# Recognizing an acidic helical surface on Pseudomonas Immunity protein 30

A surface rich in carboxylates is hard to bind, because each charge that a partner covers must be compensated for the water it loses. Immunity protein 30 from Pseudomonas posed this problem, with acidic and aromatic side chains interspersed along its helices.

Target sequence: MNRTEEELREEVANLGDYDAAAEALRQLKHLNKAVAEHLAVDILRSNKGDEYFQASAFETLYSMNFHKGIELIRNPPECLNTATLSTMIECITEDSGIAMDRPEVLEAAKILKEIIRHLDAEKNLRMKGTIDWFLETYPNIRAFQQHR

Starting minibinder, 94 residues: MSEEDALRMALHRLERLQDRGEELLAGPPAYQKDMKRYFKEIVDSLKTLPGSPDARDTVAQLEILEELVGEEVLEFLKEAIKDVEAAFKRARDA

In silico complex, binder last:
Amino acid sequence: MNRTEEELREEVANLGDYDAAAEALRQLKHLNKAVAEHLAVDILRSNKGDEYFQASAFETLYSMNFHKGIELIRNPPECLNTATLSTMIECITEDSGIAMDRPEVLEAAKILKEIIRHLDAEKNLRMKGTIDWFLETYPNIRAFQQHR
Amino acid sequence: MSEEDALRMALHRLERLQDRGEELLAGPPAYQKDMKRYFKEIVDSLKTLPGSPDARDTVAQLEILEELVGEEVLEFLKEAIKDVEAAFKRARDA
């Protein structure tokens, strides 16, 4: 159904149903990209909602504005939750197959590798599949940049 | 990992795939490997939940998605997301 920008903004702000809020944010990116970007950054910097809502906000932001997504990887929210970190890693792993000519991908991958190196055992286990996939891909990211 | 957490994570990953689906259908074949890797990891996490009917149904849905190609993935993904969301809400509310 075609909700207005104002209805979508209200749904994003109403944290009674995080899945509905995340879907509203995704719809808002098609109506008003600048507002959706602002809201996604605000969600992440203010730790609004649960970790999966924040992870959805990062995915939505990264899809709209690659450079702002990269900046959040460079200067992450103070209490970076596991779901958001997993999504950051997945986005960079995926882009290594599509956007390897962007030096920002390698830079972000280096930052994420260092964050992974310092994860406690619980977080490491919870993210094992995502981490394994990233680490399998990381040598290819470095090798591609060397040939550029 | 609890059933609720596994279903919430599966829901999040499927929604990511839906958001990227149109871009990735137009893109290089490398994305098909990424999609299959996500499905495998979701399936693996749900297989560790013994005796759960909702986890078993979710695995069956994801196995069908692994075999689809092209635009069929997007249509089936939409229905799989609805089913996983319902399963998550049942697990949360139990």

All structures and binding outcomes described here were computed, and none was measured.

Initially, the binder's first helix presented R13, R16 and R20 to a patch formed by target E59, E90, E94 and D95, while its second helix lay against target W133. Each candidate was made from the best design so far and compared with it. Residues belong to the binder unless identified as the target's.

## D5->E + R20->P

This pair was strongly disfavored by the calculation. D5 had grazed target Y52, and R20 had formed salt bridges with target E94 and D95. No reliable pose emerged. Proline plausibly removed those bridges and disturbed the first helix, although its effect was not isolated.

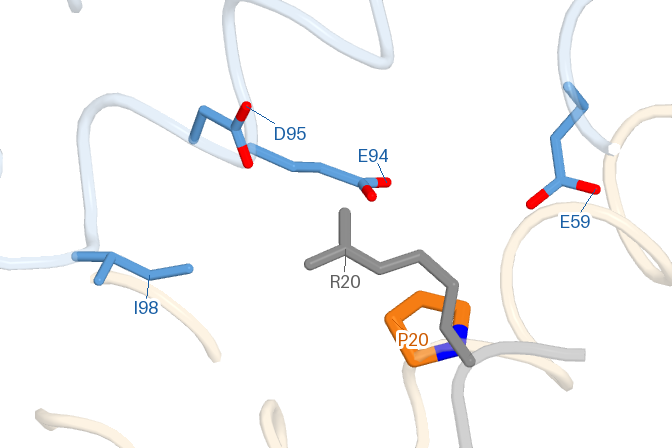
R20->P is shown near target E59, E94, D95 and I98, with the old side chain gray, the new one orange and target residues blue. Here and below, any dashes link polar atoms that lie close in one sampled model; some don't hold up in repeat predictions, and the text doesn't count them.

## R13->S + D34->W

The candidate was expected to be a weaker binder. R13 had paired with target E90 and hydrogen-bonded to target T130, while D34 had rested against target E94 and W133. Lost charge or added bulk could have been responsible, but the new pose was uncertain.

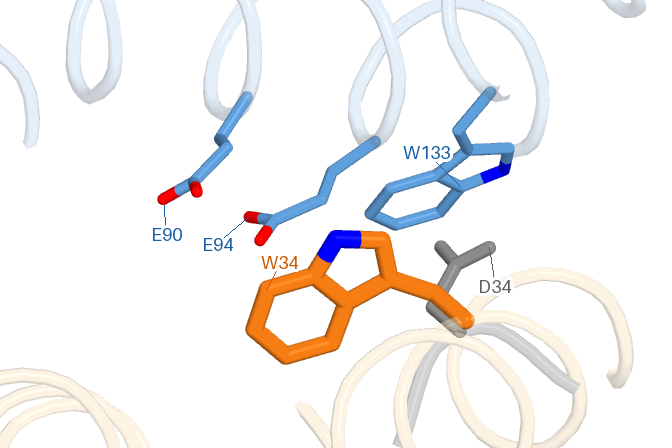
D34->W is overlaid on the earlier design's pose, beside target E90, E94 and W133.

## L24->F + D34->A

The calculation favored these substitutions, and both were kept. L24 had only brushed target I98, whereas F24 lay against target E94. A34 made lighter contact than aspartate, and Y31 reached target I98. Removing an acid beside target E94 may have eased repulsion, but either substitution could have contributed.

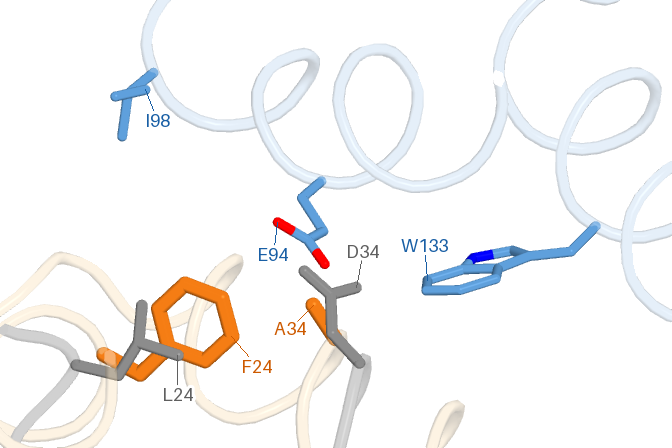
L24->F + D34->A appears with target E94, I98 and W133.

## D19->A + P28->S

Predicted binding was essentially unchanged, and the pair was not kept. The first helix lost D19's salt bridge to target K29 but also its proximity to acidic target E59, while loop residue 28 left target I98. New contacts, including a bridge from E23 to target K29, may have compensated.

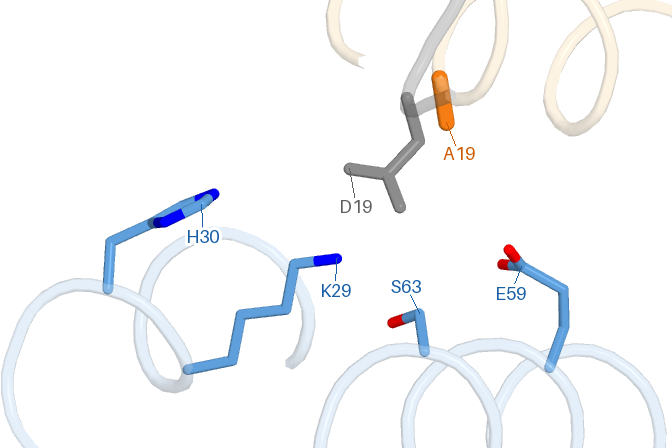
D19->A is shown among target K29, H30, E59 and S63.

## R20->K

Lysine fared about as well as arginine in the calculation, so R20 stayed. K20 retained the salt bridge to target E94 but not that to target D95, suggesting that the latter was dispensable in this background.

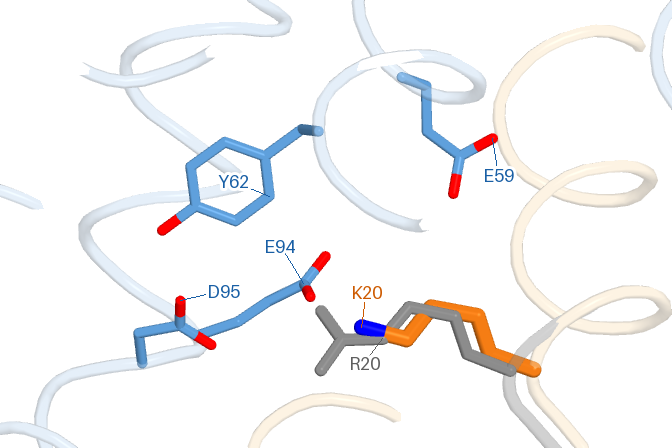
R20->K appears beside target E59, Y62, E94 and D95.

## D5->N

This substitution was expected to give a weaker binder. N5 sat more closely against target Y52, but H12 lost its hydrogen bond to target S56, and D19 its bridge to target K29. Those losses may have outweighed gains such as a bridge from R8 to target D19.

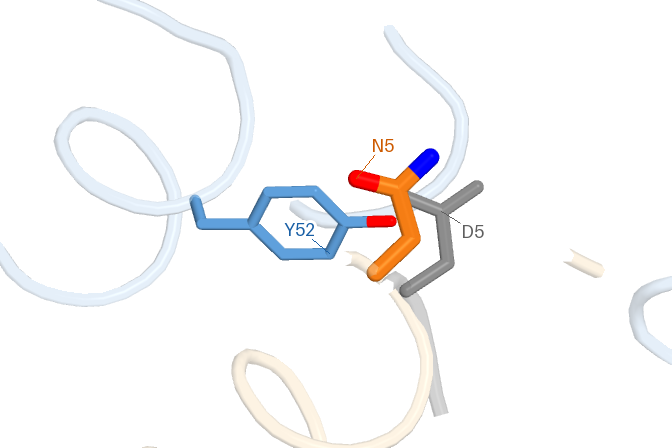
D5->N is shown next to target Y52.

## A34->I

The calculation was indifferent to isoleucine, and alanine remained. The larger side chain made fuller contact with target E94 and W133, while F24 lost its contact with target E94. One packing interaction apparently replaced another.

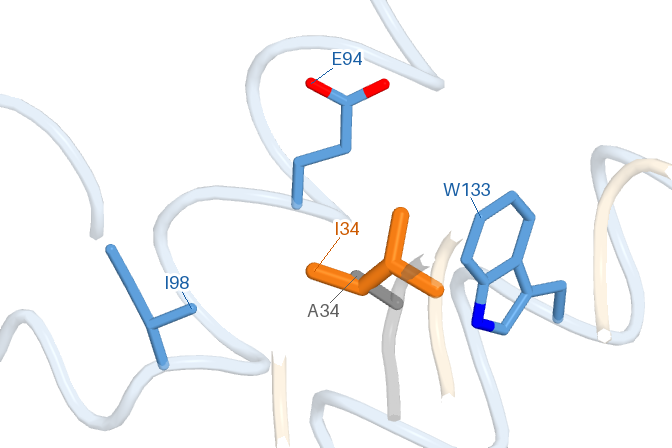
A34->I appears with target E94, I98 and W133.

## E41->R

A much weaker binder was expected from this charge reversal. E41, on the second helix, had lain against target G129, but the variant could not be placed confidently. Arginine may have been too bulky for that close approach.

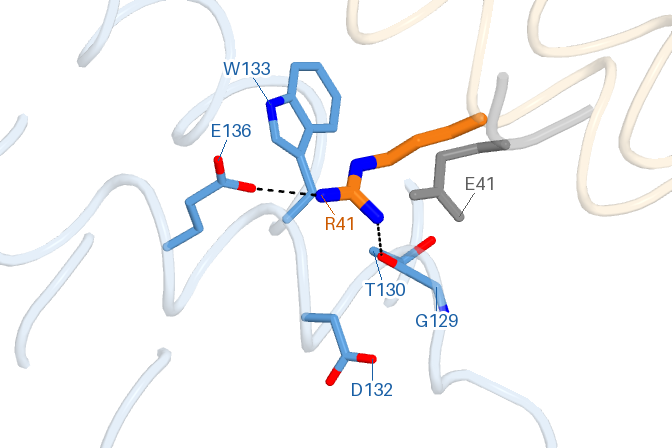
E41->R is shown near target G129, T130, D132, W133 and E136.

## E41->N

Asparagine was strongly favored and entered the best design so far. It preserved the contact with target G129 and added a hydrogen bond to that residue's backbone, an interaction suited to a short, neutral amide. Elsewhere, D5's backbone bonded to target Y52, and R8 switched its salt bridge from target D50 to target D19.

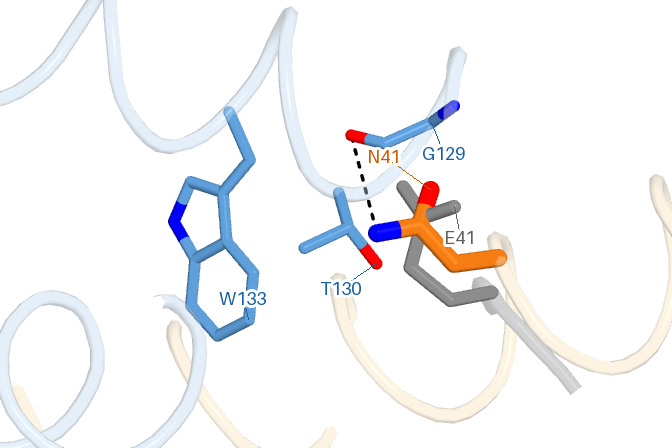
E41->N appears beside target G129, T130 and W133.

## D5->Y + Y31->H

This candidate was expected to be a far weaker binder. Y5 lay against target Y52 and R126 without the earlier backbone hydrogen bond, and residue 31 exchanged a hydrogen bond to target D95 for contact with target I98. Packing seemingly did not repay the polar losses.

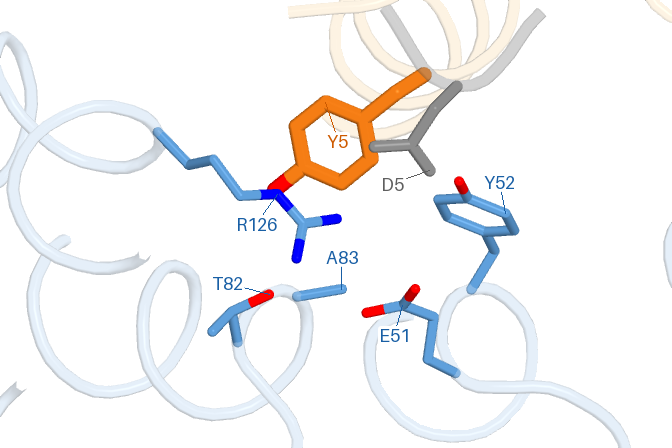
D5->Y is shown among target E51, Y52, A83 and R126.

## D5->N + R13->V

The calculation heavily disfavored the combination. The binder adopted a different pose, with residue 5 bonding to the backbone of target R126 instead of to target Y52. Valine retained neither of R13's links to target E90 and T130. That probably mattered, although D5->N alone had already been disfavored.

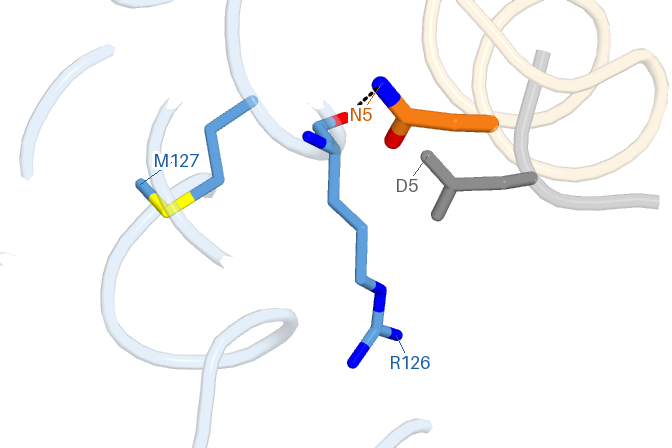
D5->N appears near target R126 and M127, with the old binder laid onto the new pose.

## N41->D

Aspartate was expected to make a weaker binder. It only skimmed target G129 and T130, and the backbone hydrogen bond disappeared, as did D5's bond to target Y52. Because aspartate matches asparagine in size, the likely cause was its charge or its lack of a side-chain hydrogen-bond donor.

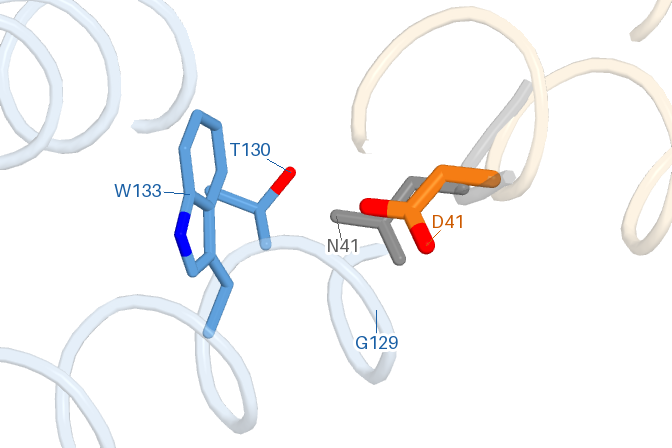
N41->D is shown with target G129, T130 and W133.

## D5->F

Phenylalanine was strongly disfavored by the calculation. Packing replaced the hydrogen bond to target Y52. Farther along the helix, R13 lost its bond to target T130, and R16 its bridge to target E90, suggesting that accommodating the ring disturbed the arginines.

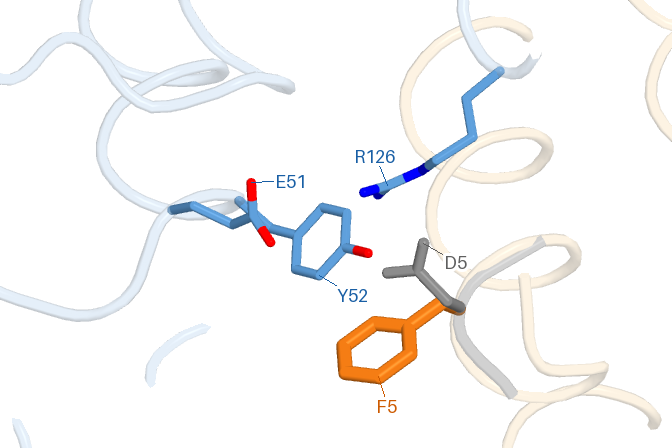
D5->F appears beside target E51, Y52 and R126.

## L11->A + R20->K

Together these were expected to give a much weaker binder. L11's slight contact with target D19 vanished, and both residue 20 and Y31 lost their links to target D95. R20->K had been neutral in an earlier background, so suspicion fell on L11->A or on the combination.

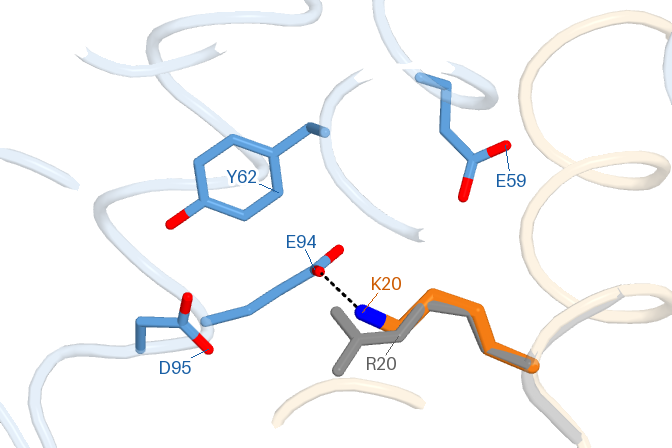
R20->K is shown near target E59, Y62, E94 and D95.

## R16->P + R20->S

The calculation disfavored this pair by a wide margin. The arginines had together bridged target E59, E90, E94 and D95. Afterward, P16 merely rested against target E59, and S20 had no persistent partner. Lost charge pairing, perhaps compounded by helix distortion, was the likely explanation.

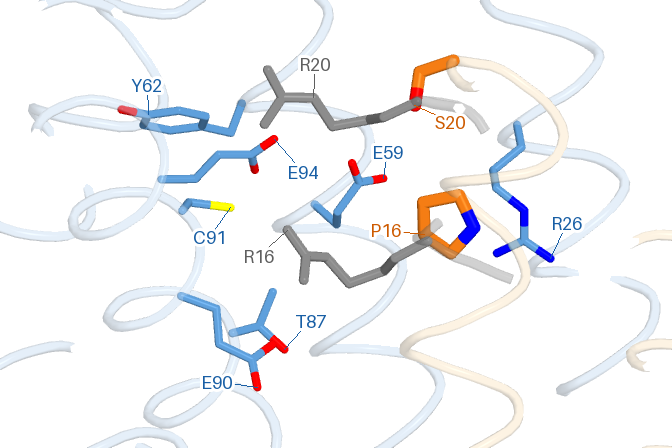
R16->P + R20->S appears among target E59, T87, E90 and E94.

## Y38->V

This candidate was expected to be a much stronger binder and became the best design so far. Valine gave up tyrosine's hydrogen bond and packing with target E90 but stayed against target W133. R16 then settled against target E90, losing its bridge to target E59. The smaller side chain may have made room, although the contacts did not fully explain so large a gain.

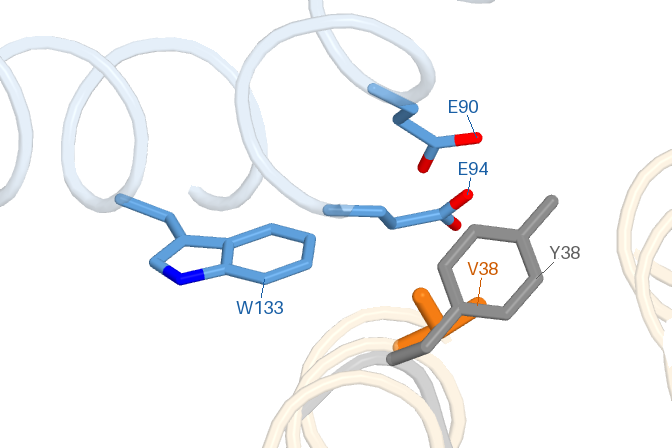
Y38->V is shown beside target E90, E94 and W133.

## R8->I + L17->Y

A far weaker binder was predicted for this pair. I8 still met target Y52 but could not bridge to target D19, and D5 lost a bridge to target R126. Y17 hydrogen-bonded to target E94, which leucine had hardly reached. The cost could not be assigned to either substitution alone.

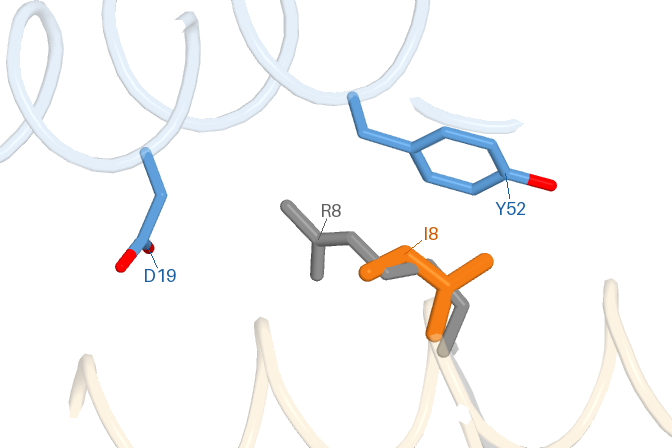
R8->I appears with target D19 and Y52.

## D5->Q

Glutamine left the prediction about level and was not adopted. It gave up the hydrogen bond to target Y52 and the bridge to target R126, but also removed a negative charge near target E51. These effects may have cancelled.

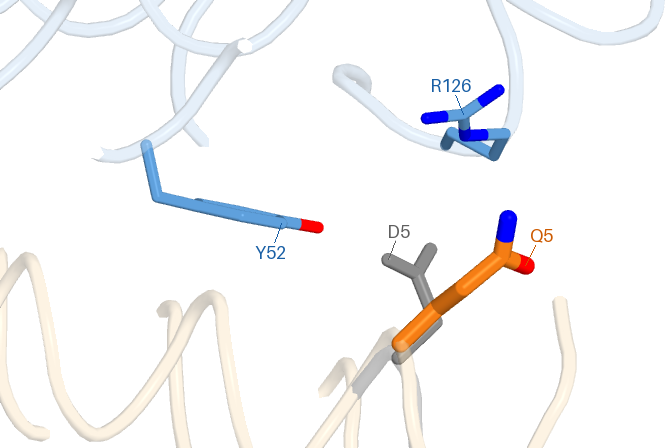
D5->Q is shown next to target Y52 and R126.

## What the target asked of a binder

The best design overall carried L24->F + D34->A + Y38->V + E41->N. It had a confidently predicted interface and was expected to be a far stronger binder than the start.

Final sequence: MSEEDALRMALHRLERLQDRGEEFLAGPPAYQKAMKRVFKNIVDSLKTLPGSPDARDTVAQLEILEELVGEEVLEFLKEAIKDVEAAFKRARDA

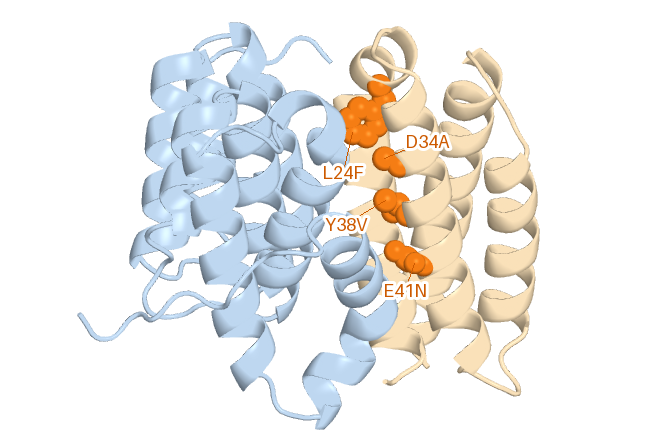
The final complex shows the target in pale blue and the binder in pale orange, with side chains that differ from the start as orange spheres.

On the first helix, the predictions favored keeping positive side chains opposite the target's acids: R13 and R16 at target E90, R16 and R20 at target E94, and R8 at target D19. Most of this evidence came from paired substitutions, and lysine was tolerated at position 20 when introduced alone. M9 and H12 covered target Y52 but were never varied.

On the second helix, they favored compact, uncharged side chains at positions 38 and 41: valine against target W133, and asparagine bonding to the backbone of target G129. Nonpolar alanine and isoleucine served about equally at position 34, with F24 present. Y31 and R37 supplied polar links to target D95 and E136, respectively.

The predictions argued against aromatic residues or asparagine at position 5, charged residues at position 41, and combinations that replaced first-helix arginines with proline or other uncharged residues. Added positive charge was not in itself enough, even on this acidic surface, and each side chain apparently had to suit the particular group it faced.